Biochemist: The target is a NucA/NucB deoxyribonuclease domain-containing protein from Streptomyces: YSPGSVSYASAVYRCDNYYGSTRASRSGCAIPEAPTGVSMVGLARIDEGIRNLRSRGGHYGDPNGGKPLHWMINKTQEGRNRAAVCPRTAPADMRRAGRTSCDEYPFASTYEGGTVLPAAQREITWVKVNENKAQGGRITAWRGQMHVMDHDPFYVIA

The starting design is a 65-residue minibinder: MKLIYKVTVNDKSIIIEIKVEEKGKLEEIKSEIEKYLEKKVKNLLKGIIKNPKVKVELLKEEEEQ

A model of the two together, with the target as the first chain:
Amino acid sequence: YSPGSVSYASAVYRCDNYYGSTRASRSGCAIPEAPTGVSMVGLARIDEGIRNLRSRGGHYGDPNGGKPLHWMINKTQEGRNRAAVCPRTAPADMRRAGRTSCDEYPFASTYEGGTVLPAAQREITWVKVNENKAQGGRITAWRGQMHVMDHDPFYVIA
Amino acid sequence: MKLIYKVTVNDKSIIIEIKVEEKGKLEEIKSEIEKYLEKKVKNLLKGIIKNPKVKVELLKEEEEQ
Repeated sequence: YSPGSVSYASAVYRCDNYYGSTRASRSGCAIPEAPTGVSMVGLARIDEGIRNLRSRGGHYGDPNGGKPLHWMINKTQEGRNRAAVCPRTAPADMRRAGRTSCDEYPFASTYEGGTVLPAAQREITWVKVNENKAQGGRITAWRGQMHVMDHDPFYVIA
Repeated sequence: MKLIYKVTVNDKSIIIEIKVEEKGKLEEIKSEIEKYLEKKVKNLLKGIIKNPKVKVELLKEEEEQ
């Protein structure tokens, strides 16, 4: 701990009784101005797709100097976001490899999803269906743990 | 009211100030903030640092004027 390394943050402890887009509301508290992160490490193609984007200058959702993503609860807009960037059918080589599910980043369930960002700041990756299901499970568990609501900022670890 | 915490991960630390609009038990709120900060850091380190040593310490309380 060196003398010039003190980091200051000032943040508000927010409590509410709404969990967002789930079927059940639940109360909870969070510190959104000190954003949390969800890890995709170990989800082979998802992890690789995010890292490849970051290696070429993508910075949204990157906790190392990037801008956070913001959760979005509107399911209709989520569907529009996904449709705007994900083709309905994987390319033939991806289908032969069993990689038939389109994974977009930034996630469709964020205010940065869809085509809001320039193409250089977004990507899609074809993955196996169970890999995308695993990502969804991690996100759901993490949102409950950290009480991530509509507009709350967050990072993605990859 | 402001609560000042020191968050340490494997010998590296930061200081964070948390503003609380106190309406209930202050000691319970202090404990909940400690747990939240610990979970936040562990989530940010998951898959990067194995079994990180995370310590959250309340350093002081400051009343707002």

How does it sit on the target?

Structural biologist: Its second strand pairs, backbone to backbone, with the target from S7 to Y13. Its first helix lies across the neighboring surface, meeting target Y13, I31, A34 to T36, Q145 and M146. These structures and all the binding outcomes are predictions, with no affinity measurements behind them.

Biochemist: What happens with E17→L and K39→N in the binder?

Structural biologist: Predicted binding is greatly reduced. Binder E17 pairs with the backbone of target A9 and A11, while K39 rests against target Q145 and M146. The variant cannot be placed reliably, and the effects of the two swaps cannot be separated.

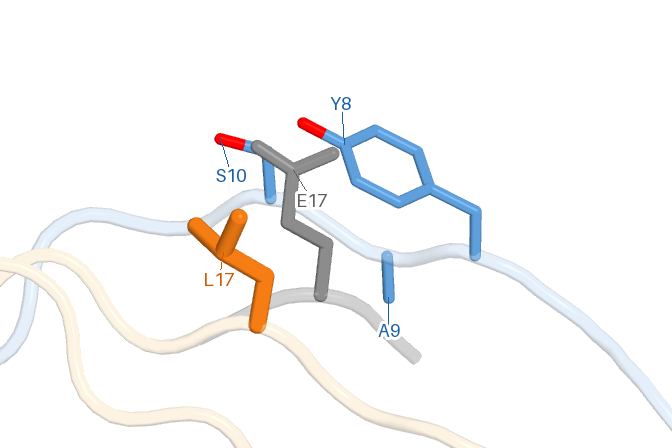
E17→L is shown with the old side chain in gray, the new one in orange, and target Y8, A9 and S10 in blue. Each close-up shows one of several predicted models, with close polar atoms joined by dashes; the description keeps to bonds found in a majority of the models.

Biochemist: And I33→L, in the helix?

Structural biologist: That sharply reduces predicted binding. Binder I33 sits against target Y13, and the leucine version has no dependable pose. Both residues are hydrophobic and equal in size, so the position of the branch may matter.

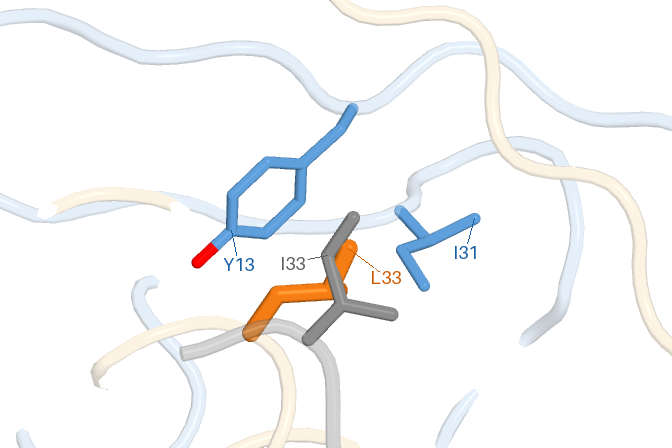
I33→L is shown beside target Y13 and I31.

Biochemist: How about E17→T with K46→S?

Structural biologist: Predicted binding is reduced. Binder E17 touches target S10, and K46, in a loop, touches target S39. Threonine usually suits strands, but the modelled complex is too uncertain to explain the loss.

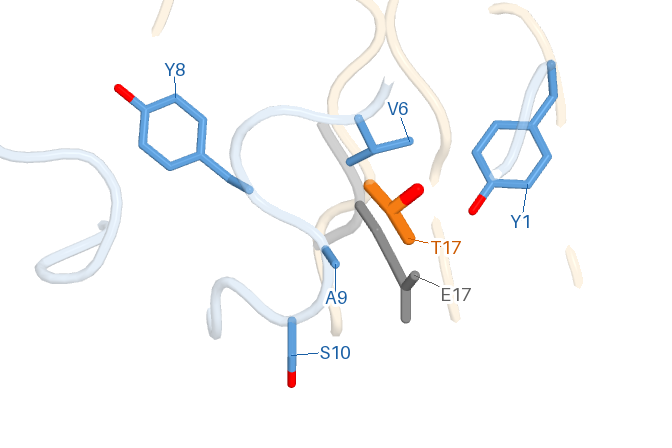
E17→T appears with target Y8, A9 and S10.

Biochemist: What do Y36→H and L37→F do together?

Structural biologist: They reduce predicted binding substantially. Both original residues contact target I31, and Y36 also hydrogen-bonds to its backbone and reaches target A30 and M146. A smaller, more polar ring beside a bulkier neighbor may fit this patch poorly, though no trustworthy pose shows it.

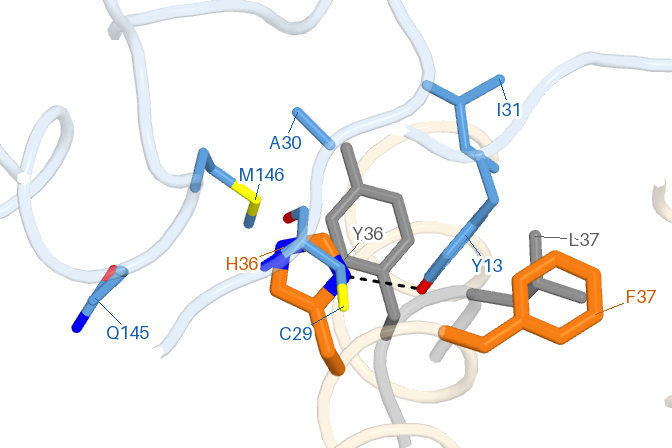
Y36→H and L37→F are drawn with target A30, I31 and M146.

Biochemist: And I15→S, on the strand?

Structural biologist: Predicted binding is much reduced, with no clear placement. Binder I15 makes a backbone hydrogen bond to target S7. Serine could make it too, so I suspect the loss of a branched, hydrophobic residue that favors a strand.

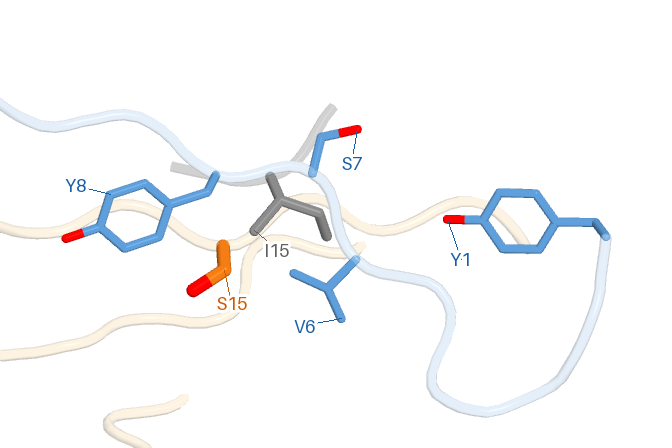
I15→S is shown near target V6, S7 and Y8.

Biochemist: How do E17→A and G47→S fare?

Structural biologist: There is a large reduction in predicted binding. Binder E17 belongs to the paired strand, while G47 only grazes target V41. Alanine might weaken the strand, or serine restrict the loop, but the unresolved pose cannot tell us.

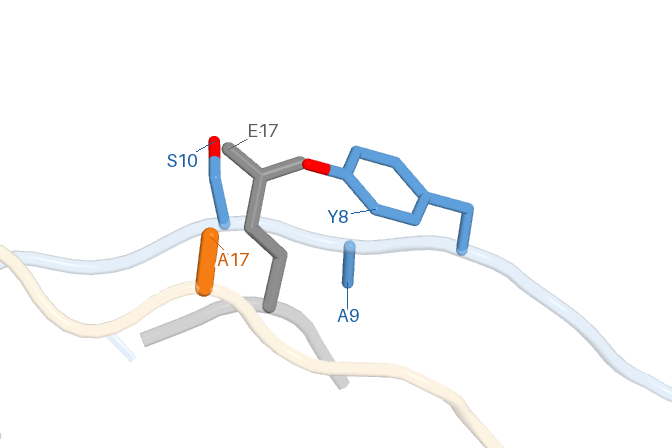
E17→A is drawn beside target Y8, A9 and S10.

Biochemist: What about I18→L plus Y36→F?

Structural biologist: Predicted binding is strongly reduced. Binder I18 lies against target Y13 and I31, and leucine changes its shape. Phenylalanine lacks the hydroxyl with which Y36 can bond to the target backbone. Either could matter, and no convincing complex emerges.

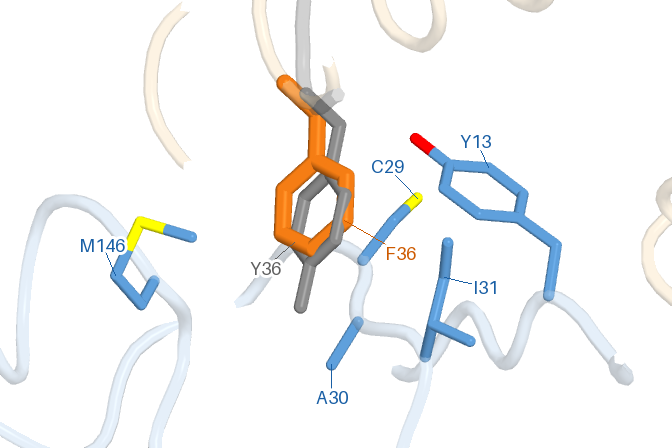
Y36→F appears among target A30, I31 and M146.

Biochemist: And L37→K alone?

Structural biologist: It greatly reduces predicted binding, so the starting design remains the current lead. Binder L37 makes a hydrophobic contact with target I31. Burying a charge there is probably costly, although the variant's position is uncertain.

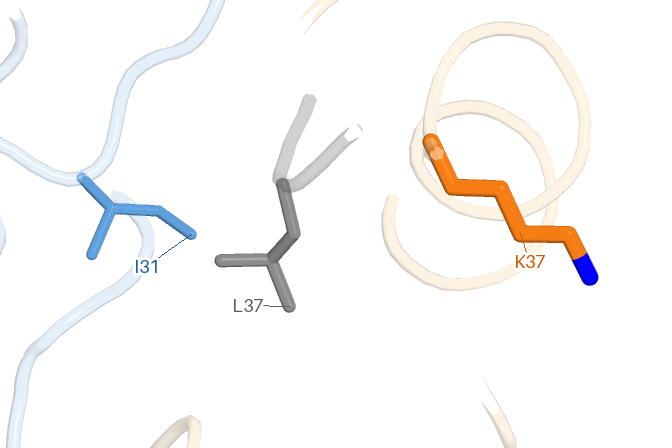
L37→K is laid onto the earlier design's pose, beside target I31.

Biochemist: What comes of K19→R with L44→F?

Structural biologist: Predicted binding is improved, and this becomes the current lead. Binder R19 keeps the lysine's backbone bonds to target A11 and Y13. Where L44 touched target T36, F44 reaches target G37, P63 and I157, although strand bonds to target S7 and A9 are lost. The wider packing may help, but neither swap can take the credit alone.

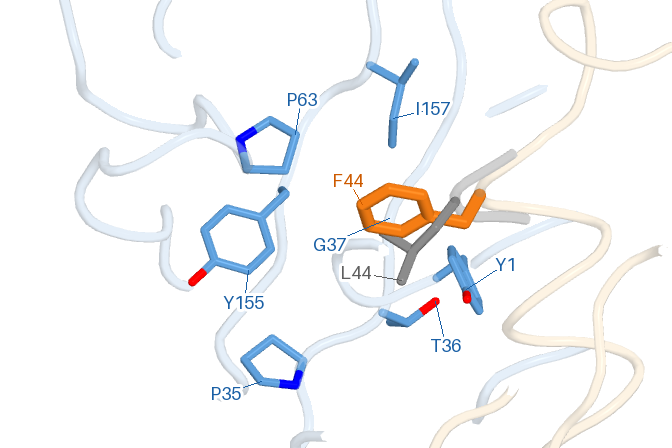
L44→F is shown with target T36, G37, P63 and I157.

Biochemist: From that lead, how do E17→K and R19→H do?

Structural biologist: They reduce predicted binding. In the lead, E17 hydrogen-bonds to target S10 and A11, whereas K17 merely brushes target Y8. Binder H19 keeps the backbone bond to target A11 but loses the one to Y13. Looser pairing along this stretch is a plausible cause.

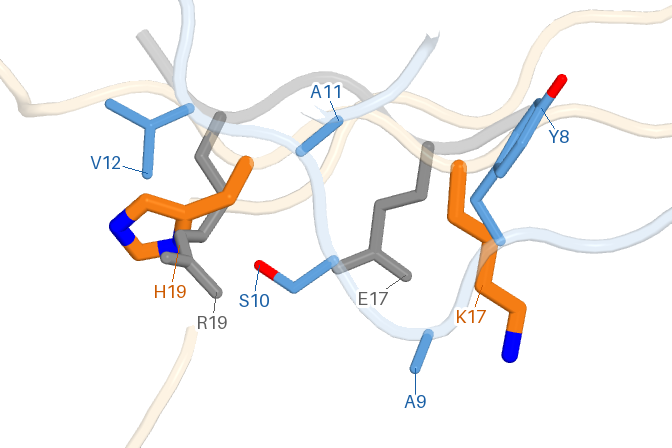
E17→K and R19→H are drawn along target Y8 to V12.

Biochemist: And K40→A?

Structural biologist: Predicted binding is reduced. Binder K40 lies against target A34, T36 and M146, and the short alanine hardly reaches that surface. Binder I15 gains backbone bonds to target S7 and A9, but these apparently do not offset the lost packing.

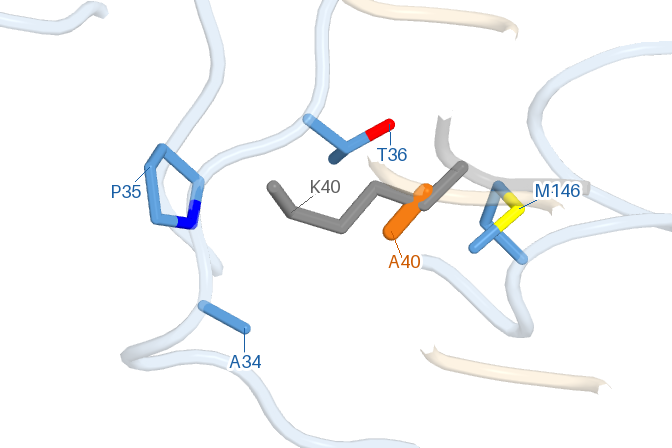
K40→A is shown near target A34, P35, T36 and M146.

Biochemist: What if I16→Y accompanies K40→A?

Structural biologist: Then predicted binding is improved, and both swaps enter the current lead. Binder I16 touched target Y8, while Y16 reaches target A9 and A34, and binder S13 and I15 gain backbone bonds to target S7. Since alanine alone is unfavorable, the tyrosine makes the difference here. Its ring may replace the lysine's packing near target A34, though whether it needs the alanine is unknown.

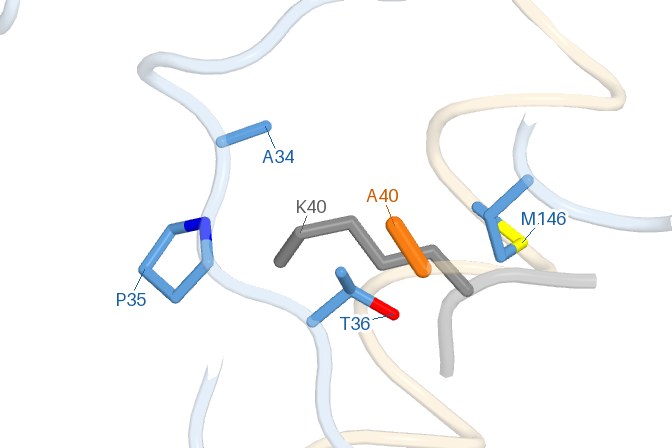
K40→A, in the design that also carries I16→Y, appears with target A34, P35, T36 and M146.

Biochemist: How does that lead respond to S13→M and I14→F?

Structural biologist: With reduced predicted binding. Binder S13 pairs with the backbone of target S5 and S7; M13 keeps only the S7 bond and touches target V6. Binder F14 retains the contact with target S7 and adds Y1. The extra bulk finds new contacts, but perhaps at the expense of pairing.

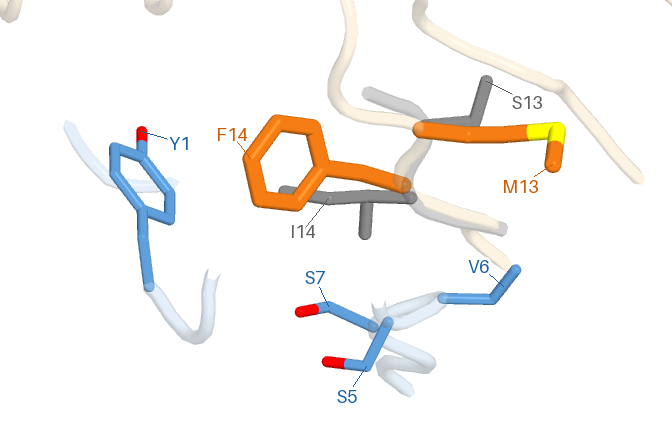
S13→M and I14→F are shown with target Y1, S5, V6 and S7.

Biochemist: What about E17→K by itself?

Structural biologist: Predicted binding is sharply reduced. Binder K17 leans on target Y8 and keeps the backbone bond to A11, but loses the one to A9. The binder shifts, and its bonds to target S7 go too. A side chain can evidently matter even where the hydrogen bonds are made by backbone, though the contacts do not establish charge as the cause.

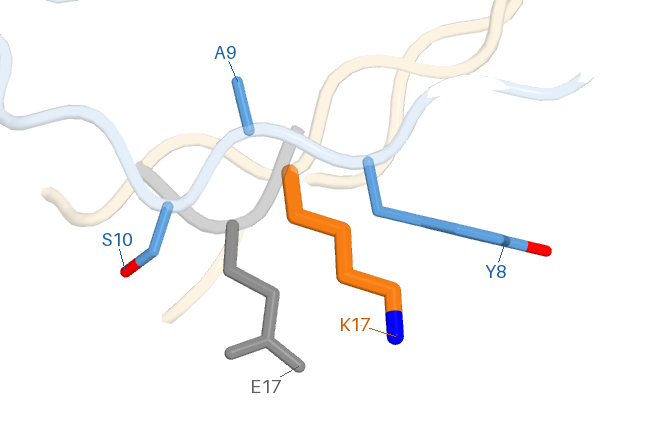
E17→K is drawn with target Y8, A9 and S10.

Biochemist: And K39→L?

Structural biologist: Predicted binding is essentially unchanged, so the lead keeps its lysine. Leucine meets the same target residues, Q145 and M146, which suggests that this contact uses the lysine's carbon chain more than its charge.

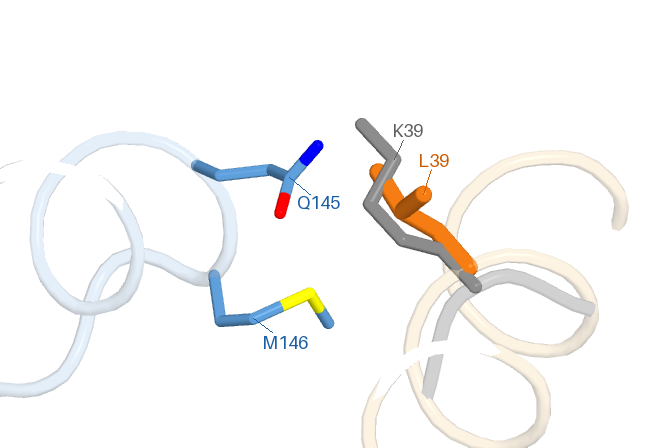
K39→L appears beside target Q145 and M146.

Biochemist: What does Y36→K do?

Structural biologist: It reduces predicted binding by a wide margin. The tyrosine covers target A30, I31 and M146 and bonds to the I31 backbone. Lysine instead bonds to the backbone of target C29 and Q145. Those bonds seem a poor substitute for a ring on a hydrophobic patch.

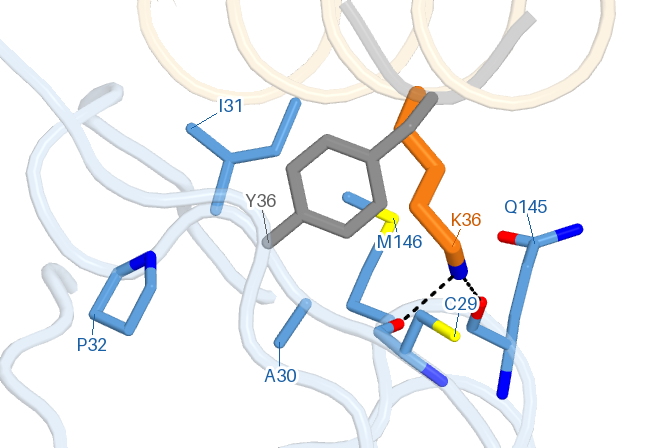
Y36→K is shown among target C29, A30, I31, Q145 and M146.

Biochemist: And F44→L, which restores the starting residue?

Structural biologist: Predicted binding is improved, making this the current lead. Leucine keeps the contacts that phenylalanine now has with target P35, T36 and Y155, and gives up P63. The backbone of binder A40 also gains a hydrogen bond to target T36. With Y16 and A40 present, the smaller residue may let the helix settle more closely.

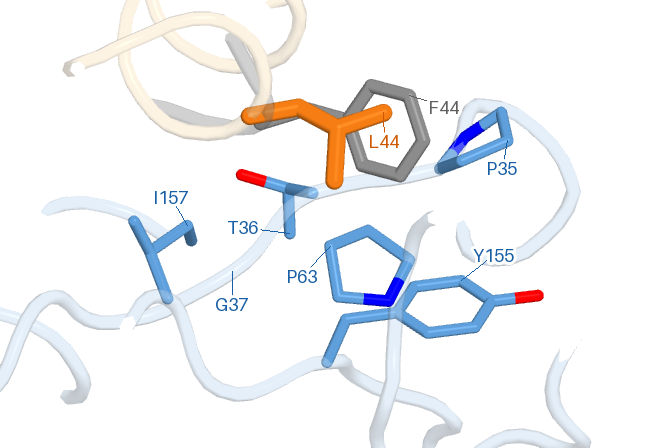
F44→L is drawn with target P35, T36, P63 and Y155.

Biochemist: How about E17→S with K39→S?

Structural biologist: That leaves predicted binding about unchanged, and neither swap is kept. Binder S17 preserves the backbone bonds to target A9 and A11, and the serine at 39 still touches target M146. New contacts from binder D11 and K12 to target Y1 bring no net gain. In this setting, glutamate appears dispensable at 17.

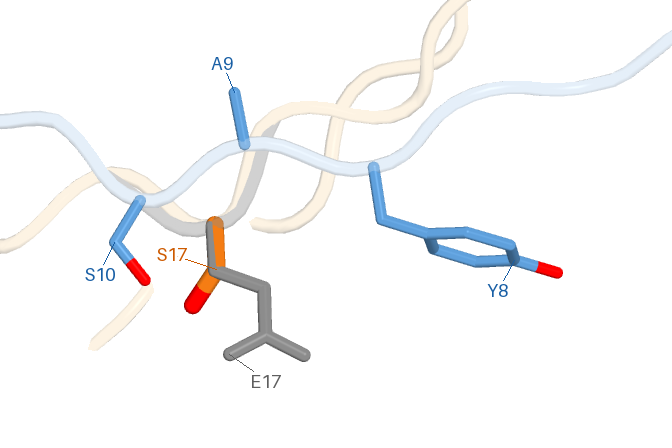
E17→S is shown alongside target Y8, A9 and S10.

Biochemist: And Y36→E?

Structural biologist: Predicted binding is greatly reduced. Glutamate touches target Y13 and I31, but loses the tyrosine's hydrogen bond and its contacts with target A30 and M146. Binder I33 also parts from target I31. As with lysine, a charged group seems ill suited to this patch.

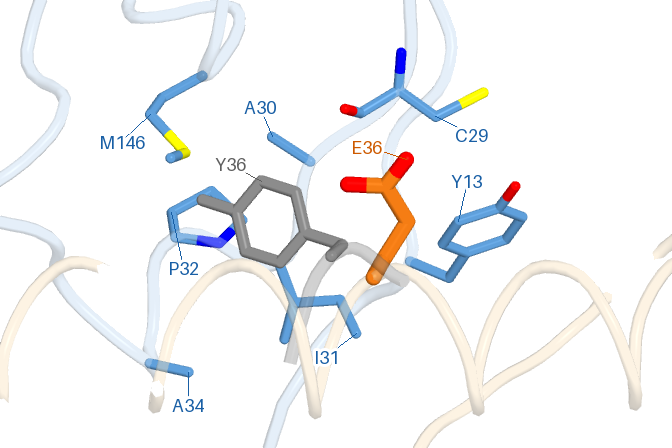
Y36→E appears with target Y13, A30, I31 and M146.

Biochemist: Which design comes out best overall?

Structural biologist: The one carrying I16→Y, K19→R and K40→A, with leucine restored at 44. Its predicted binding is greatly improved over the start, and its interface is modelled with confidence.

Its sequence is: MKLIYKVTVNDKSIIYEIRVEEKGKLEEIKSEIEKYLEKAVKNLLKGIIKNPKVKVELLKEEEEQ

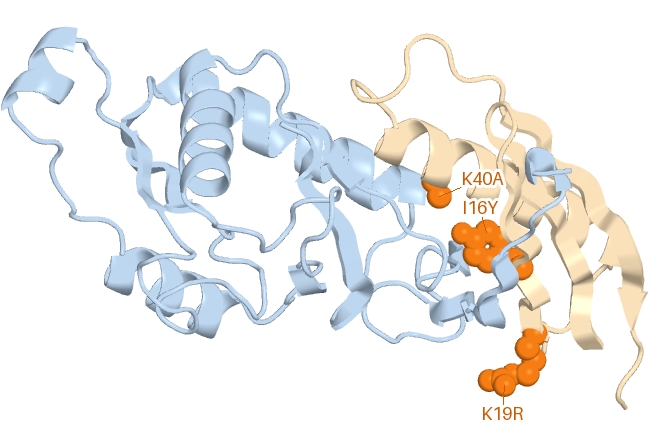
The whole final complex has the target in pale blue and the binder in pale orange, with the side chains from I16→Y, K19→R and K40→A as orange spheres.

Biochemist: So what does this target want from a binder?

Structural biologist: The predictions favor a strand whose positions 13, 15, 17 and 19 pair with the backbone of target S7, A9, A11 and Y13. Isoleucine suits 15, and a tyrosine at 16 reaches target A9 and A34. Glutamate or serine can preserve the pairing at 17, as lysine or arginine can at 19.

On the helix, they favor hydrophobic I33 and L37 against the target's Y13 and I31 patch, and Y36, which combines ring packing with a hydrogen bond to the target backbone. Alanine at 40 is favored only alongside Y16, and in that setting leucine suits 44, against target P35, T36 and Y155. Binder position 39 is more forgiving.

They argue against a charge at binder position 36, lysine at 17 or 37, serine at 15, and even leucine at 33. Designs that gain new contacts while giving up those of the tyrosine at 36 are predicted to bind much less well.